The target was a MarR family transcriptional regulator: MKPRDVDPTDVRVLERNYDYAQKNVWLLAMWYECETKRMVELLAKHGIELSRNDRRQFGAYYRSLQRSREM

The starting binder was a nanobody, numbered sequentially along its chain: EVQLLESGGGEVQPGGSLRLSCAASGFTVSSYNLSWYRQAPGKQREWVSHISPRGRIFYAESVKGRFTISRDNAKNTLYLQMSSLRAEDTAVYYCARHTIDDGYIYPVWGQGTLVTVKP

Predicted complex (target, then binder):
Amino acid sequence: MKPRDVDPTDVRVLERNYDYAQKNVWLLAMWYECETKRMVELLAKHGIELSRNDRRQFGAYYRSLQRSREM
Amino acid sequence: EVQLLESGGGEVQPGGSLRLSCAASGFTVSSYNLSWYRQAPGKQREWVSHISPRGRIFYAESVKGRFTISRDNAKNTLYLQMSSLRAEDTAVYYCARHTIDDGYIYPVWGQGTLVTVKP
């Protein structure tokens, strides 16, 4: 599977897979074989909240992406 | 039929080593995302290690430097070499195959093998 093929048209797919990954974004990225930051971008694009643990590492990046989209 | 059979669990003293095996049937181990998980009594199943089809390897922070994941394509088997074992490593260990179908990730689980690190 190519990294570009991981952005589903149905947000529920990504939400379910994140929940299945125990809300661990780098585990989700490993399954899709893409960069962790790419997966954070997809979660932010679809408005899917990061877990507490993922916010510790990626929260600032996630929030910057949300600010950029509002612009 | 897709099956995963874990073995190699047992009792070991702190600092000891064990090698877990996961014999796969119905699919080729080199073609799938494969993981080890563990579950201690009363706790959630916790991810331990992962190997991708391209051979990329990842570990949970709690096991880095102590555990090694590998696969033997000729035997169609996934391994977890555990060393420097601690009491907190006591758990049932599961291997899992992850498949992506129509965007969704679906697991296939093995039955589990018990690892007990005695105090």

All structures and effects described here came from computational prediction, and real binding may differ.

## Mutant 1: S35G and S52A

Following S35G in CDR1 and S52A in CDR2, the binder was predicted to hold the target about as tightly as the starting sequence. S35 had only grazed target W31, and S52 had no steady partner. The mutant could not be placed reliably, so its contacts were unknown, and neither mutation was kept.

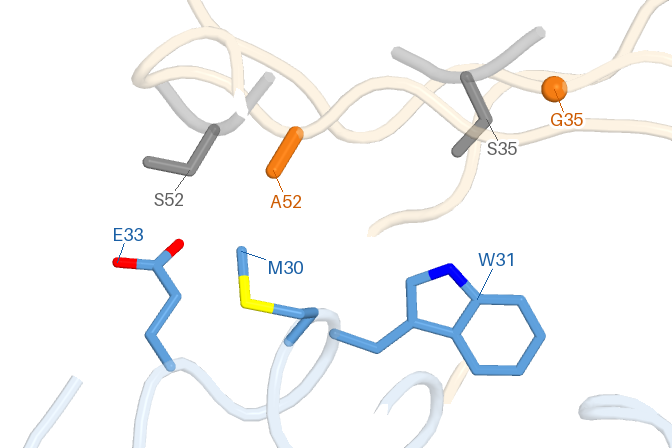
S35G and S52A, with old side chains in gray, new ones in orange, and target M30, W31 and E33 in blue. Dashes in these pictures mark polar contacts in a single prediction; the description keeps to bonds found in a majority of the models.

## Mutant 2: H50M and S52L

The CDR2 pair H50M and S52L was flagged as possibly neutral for predicted affinity. Methionine lay against target M30 and W31 as histidine had, and L52 reached target E33. A hydrocarbon offers little to a charged side chain, which may explain why the added contact brought no gain. The parent sequence stayed unchanged.

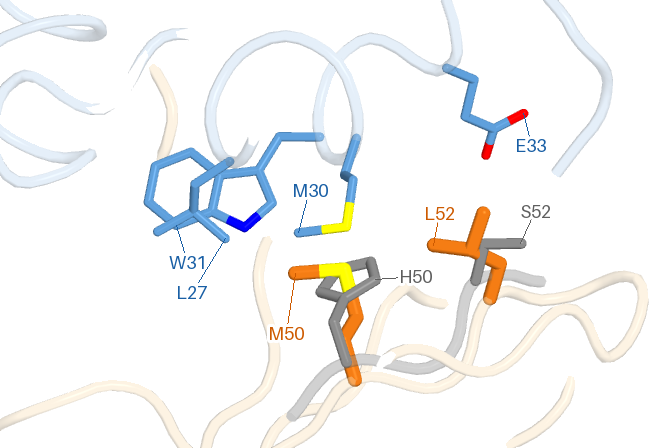
H50M and S52L beside target L27, M30, W31 and E33.

## Mutant 3: S35D and H98Y

With S35D in CDR1 and H98Y in CDR3, modelled binding probably persisted unchanged. H98 had rested against the rings of target Y20 and W31. Without a trustworthy pose, it was unclear whether tyrosine did the same, and both mutations were dropped.

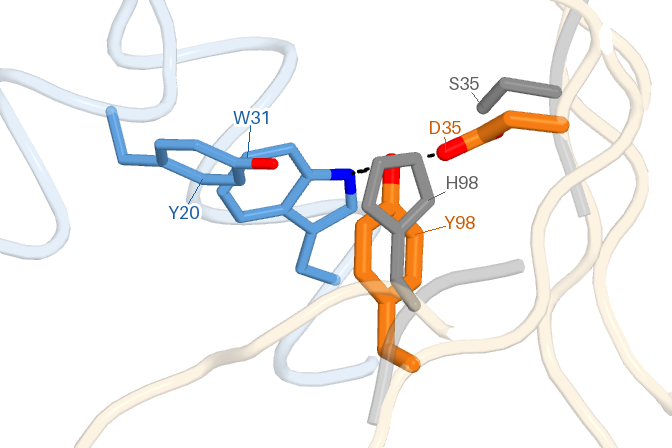
S35D and H98Y with target Y20 and W31.

## Mutant 4: S31G and F58L

It seemed that S31G in CDR1 and F58L in CDR2 left predicted affinity much higher. F58 had touched only target M30, whereas leucine met target W26, L27 and M30, suggesting that its branched shape fitted this hydrophobic helix face better than a flat ring. Position 31 had no steady contact before or after, though its contribution could not be separated. Binder G103 lost a backbone hydrogen bond to target Y32. This mutant became the parent sequence.

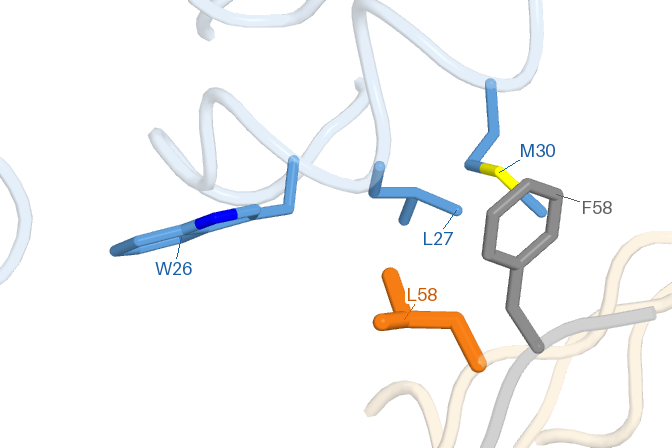
F58L beside target W26, L27 and M30.

## Mutant 5: G31V and N33I

According to the prediction, the CDR1 mutant with G31V and N33I bound far worse than the parent sequence. Position 31 still had no steady partner, and isoleucine met target W31 as asparagine had, but framework W47 lost its backbone hydrogen bond to target Q22. Two β-branched residues may have strained the loop. Neither was kept.

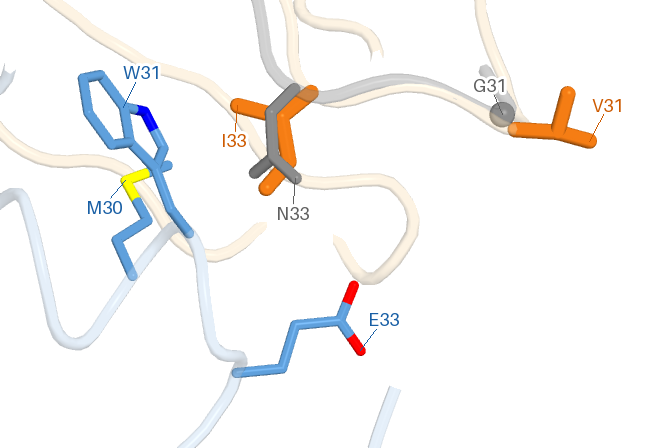
G31V and N33I with target M30, W31 and E33.

## Mutant 6: Y104V

Following Y104V in CDR3, the binder was expected to bind much less tightly. Tyrosine had spanned target V13 and R16, about a helical turn apart, while valine reached only V13. It was probably too short to cover both, and Y104 stayed.

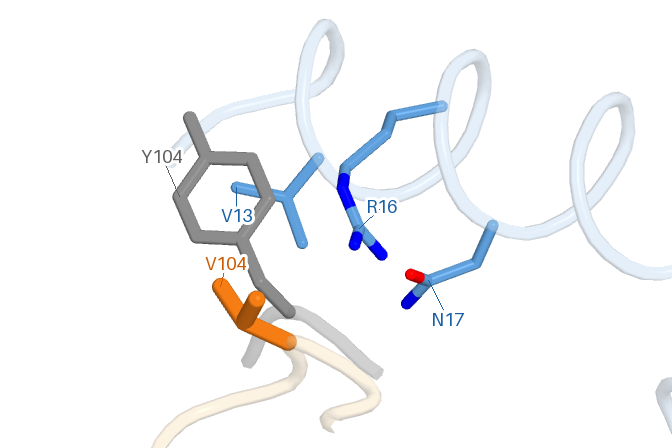
Y104V beside target V13, R16 and N17.

## Mutant 7: N33H

The prediction flagged N33H in CDR1 as a possible affinity gain. Histidine preserved asparagine's contact with target W31 and also touched and hydrogen-bonded to target E33. A ring that can donate a hydrogen bond plausibly suited a spot between an aromatic and an acidic residue. N33H joined the parent sequence.

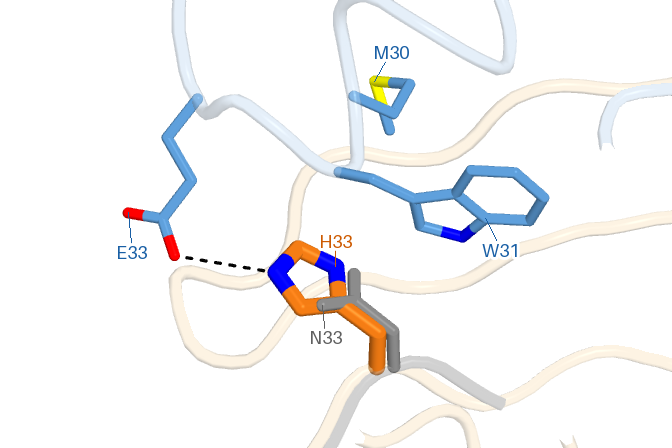
N33H beside target M30, W31 and E33.

## Mutant 8: D102M and Y104M

For the CDR3 mutant with D102M and Y104M, computed binding probably held steady. Position 102 had no lasting contact in either form. M104 covered both target V13 and R16, as tyrosine had and valine had not, suggesting that reach mattered more than aromaticity. The mutations were not carried forward.

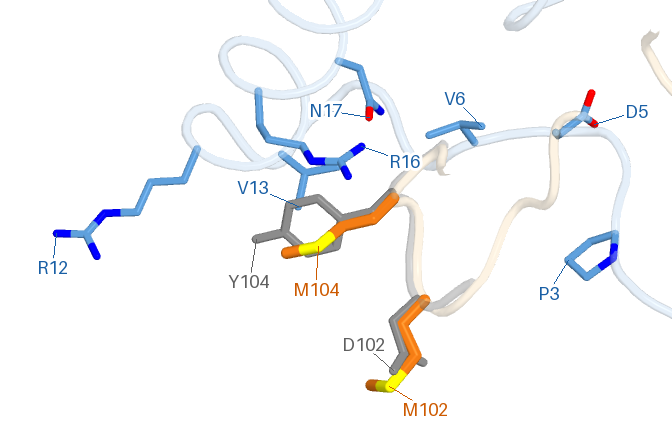
D102M and Y104M with target residues including V13, R16 and N17.

## Mutant 9: R56F and I105Q

R56F in CDR2 and I105Q in CDR3 appeared to leave predicted affinity far lower. R56 had leaned on target M30. I105 had nestled against target N17, Y20 and W31, with backbone hydrogen bonds to target R16 and N17. Polar glutamine may have suited that largely aromatic site poorly, but no reliable pose emerged and R56F could have shared the blame. Both were discarded.

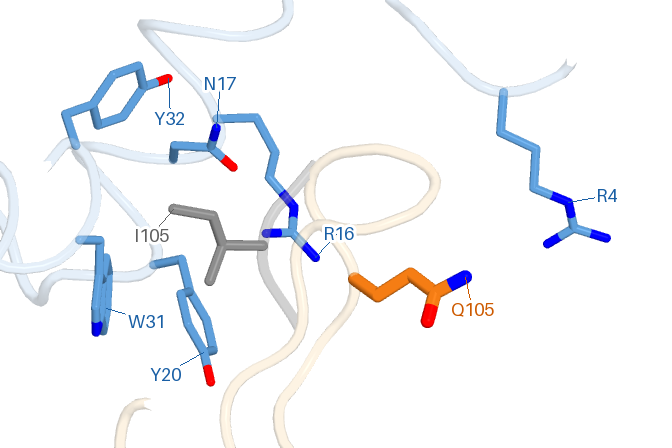
I105Q laid onto the parent's pose, with target residues including N17, Y20 and W31.

## Mutant 10: H98W

According to the prediction, the H98W mutant bound much worse than the parent sequence. Tryptophan still touched target Y20 and W31 but lacked histidine's hydrogen bond to Y20. Binder H33 let go of target E33, and binder W47 lost its backbone bond to target Q22, although framework Y37 gained contacts with target Y20 and Q22. The larger ring may have shifted the whole binder, and it was not kept.

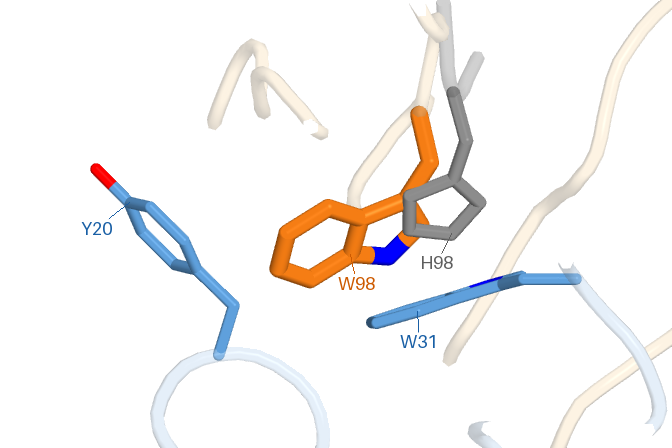
H98W beside target Y20 and W31.

## Mutant 11: G103L

Following G103L in CDR3, modelled binding was far weaker. Leucine kept the backbone hydrogen bond to target N17, added one to target Y32, and touched target V6 and P8. Binder H33 and I100 also gained contacts, but I105 lost its backbone bonds to target R16 and N17. Making room for a side chain apparently displaced the loop at a cost the new contacts could not repay. Glycine stayed.

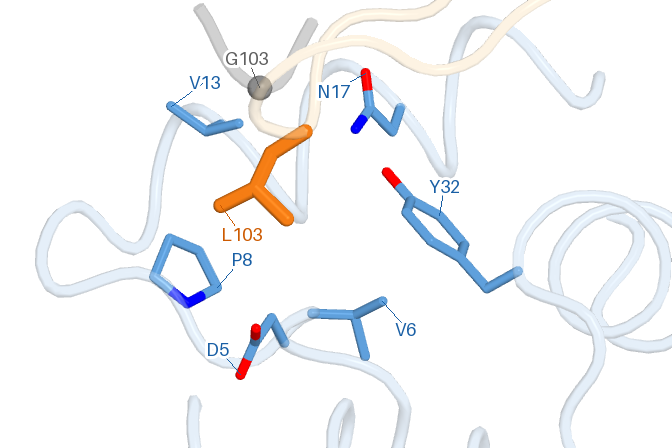
G103L with target residues including V6, P8, N17 and Y32.

## Mutant 12: H33N and P107G

H33N with P107G was flagged as possibly making no difference to predicted affinity. Reverting to asparagine gave up target E33, while in CDR3 glycine replaced proline's contact against target Y20 with a backbone hydrogen bond. Since histidine alone had helped, P107G may have offset its removal. The parent sequence was retained.

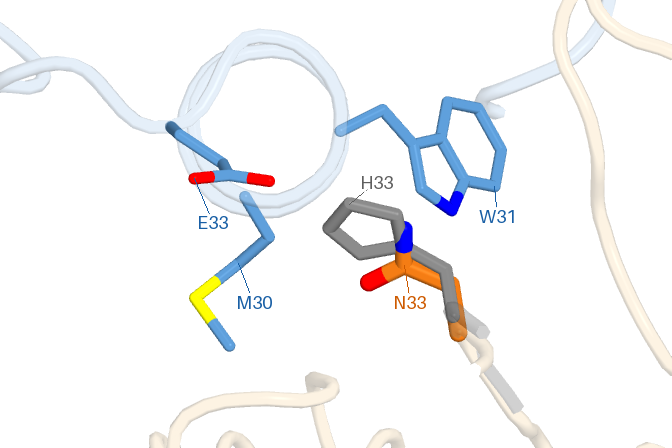
H33N beside target M30, W31 and E33.

## Mutant 13: L58V and I105L

For the mutant with L58V and I105L, predicted binding probably deteriorated sharply. L58 had covered target W26, L27 and M30, and I105 had fitted against target N17, Y20 and W31. Both replacements were hydrophobic, so exact shape presumably mattered at one site or both, but there was no dependable pose to show which. Neither was kept.

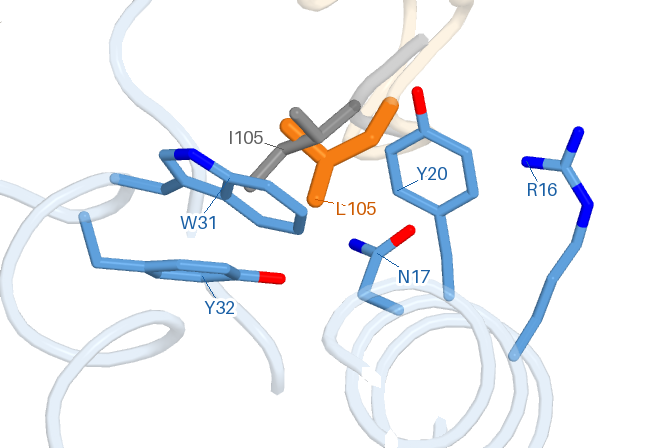
I105L with target R16, N17, Y20, W31 and Y32.

## Mutant 14: D101E and D102N

It seemed that D101E and D102N left computed affinity where it was. Neither CDR3 position engaged the target steadily before or after, which likely explained the tolerance. Both aspartates stayed.

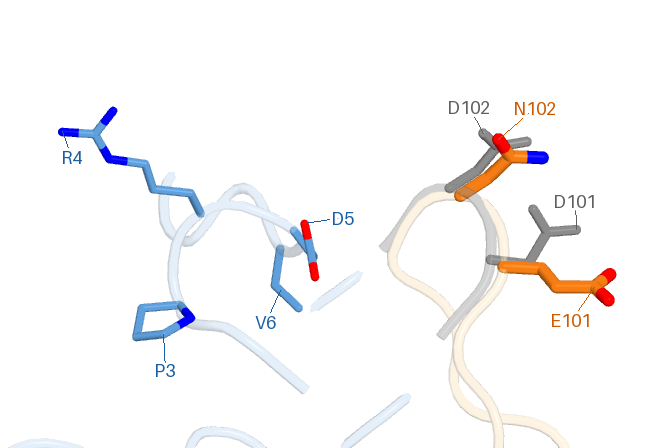
D101E and D102N with target P3, R4, D5 and V6.

## Mutant 15: I57Y and G103I

The mutant with I57Y and G103I was predicted to bind far worse than the parent sequence. Position 57 in CDR2 only brushed target M30 either way. I103 reached target V13 and binder H50 gained a hydrogen bond to target W31, but I105 again lost its backbone bond to target N17. The resemblance to G103L pointed to glycine's removal as the likelier cause. Both mutations were dropped.

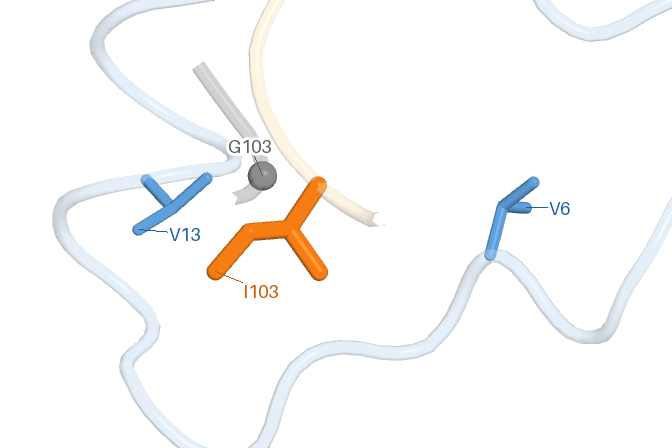
G103I beside target V6 and V13.

## Mutant 16: D101R

Following D101R, the binder was expected to bind about as tightly as the parent sequence. Arginine, like aspartate, found no steady partner on the target, so even a charge reversal seemed unimportant here. It was not adopted.

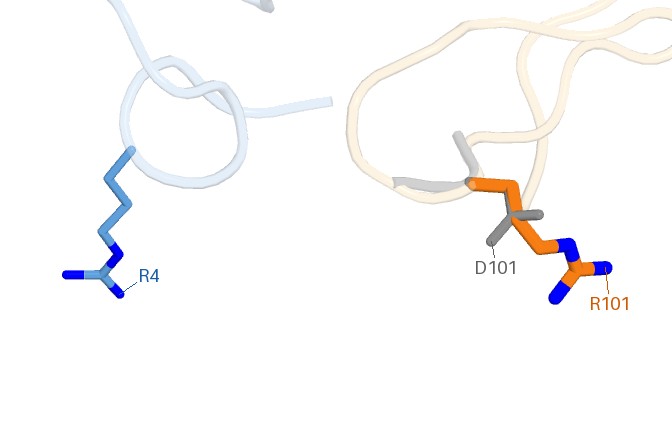
D101R with target R4.

## Mutant 17: H98E and Y106T

The CDR3 pair H98E and Y106T was flagged as a possible gain in predicted affinity. Glutamate stayed against target Y20 and W31 and hydrogen-bonded to both, where histidine had bonded only to Y20. A carboxylate can accept bonds from both a tyrosine hydroxyl and a tryptophan NH, making H98E the likelier contributor, though it was not tested alone. T106 gave up tyrosine's faint contacts with target R16 and Y20. Binder Y37 gained a hydrogen bond to target Y20, while H33 lost its bond to target E33. Both mutations entered the parent sequence.

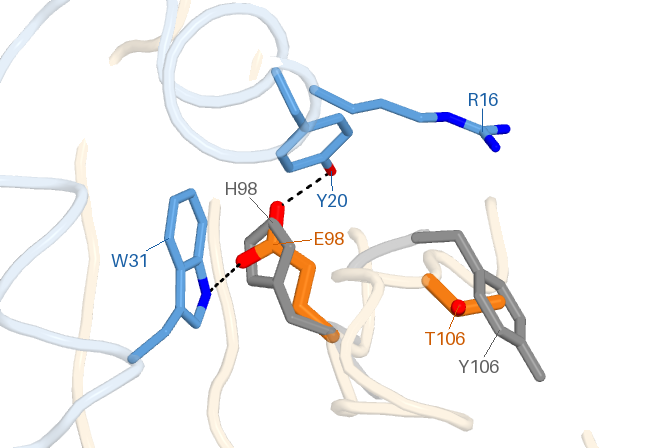
H98E and Y106T with target R16, Y20 and W31.

## Mutant 18: R54N

For the R54N mutant in CDR2, modelled binding probably remained the same. Asparagine gave up a salt bridge with target E33 but also removed a positive charge near target R4. Binder H33 regained its hydrogen bond to target E33, and Y37 settled against target Y20. These effects may have cancelled, and R54 stayed.

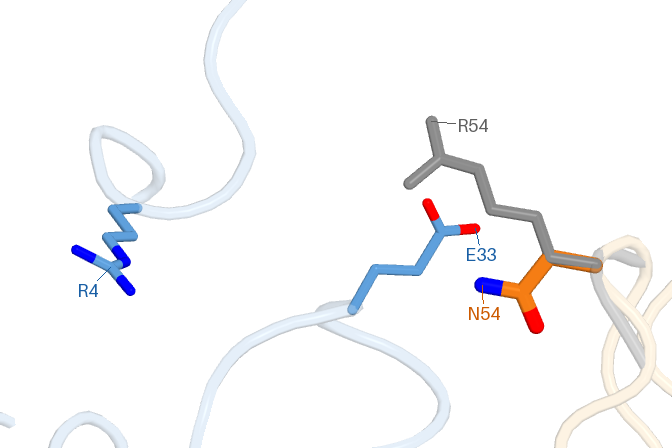
R54N with target R4 and E33.

## What the predictions favored

The best design carried S31G, N33H, F58L, H98E and Y106T, and was predicted to bind far better than the start, with a confidently modelled interface: EVQLLESGGGEVQPGGSLRLSCAASGFTVSGYHLSWYRQAPGKQREWVSHISPRGRILYAESVKGRFTISRDNAKNTLYLQMSSLRAEDTAVYYCARETIDDGYITPVWGQGTLVTVKP

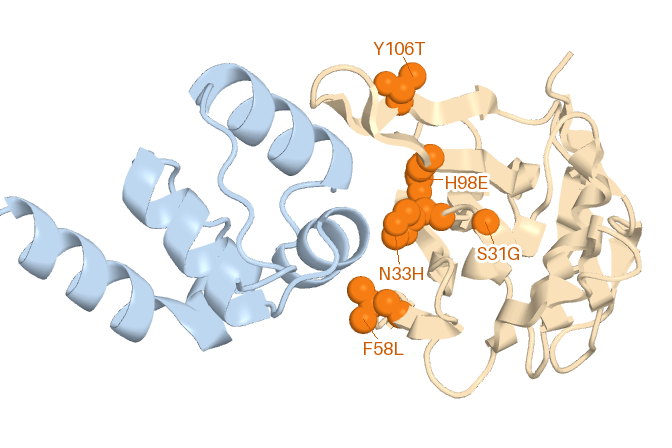
The final complex, with the target in pale blue, the binder in pale orange and side chains that differ from the start as orange spheres.

The predictions favored a binder built around target Y20 and W31, with binder I105 against both and an acceptor such as E98 bonding to their polar groups. Binder Y37, H50, I100 and P107 surrounded this core, while the backbones of framework R45 and W47 held target Q22. On one side, the preferred binder had leucine at 58 for target W26, L27 and M30, and histidine at 33 for target W31 and E33. On the other, it had a long side chain at 104, tyrosine or methionine, spanning target V13 and R16, and glycine at 103, which appeared to preserve the backbone bond from I105 to target N17.

The predictions disfavored bulky residues at binder position 103, tryptophan at 98 and valine at 104, along with G31V plus N33I and both pairs that replaced I105. Positions 54, 101 and 102 tolerated the mutations tried but offered no predicted gain.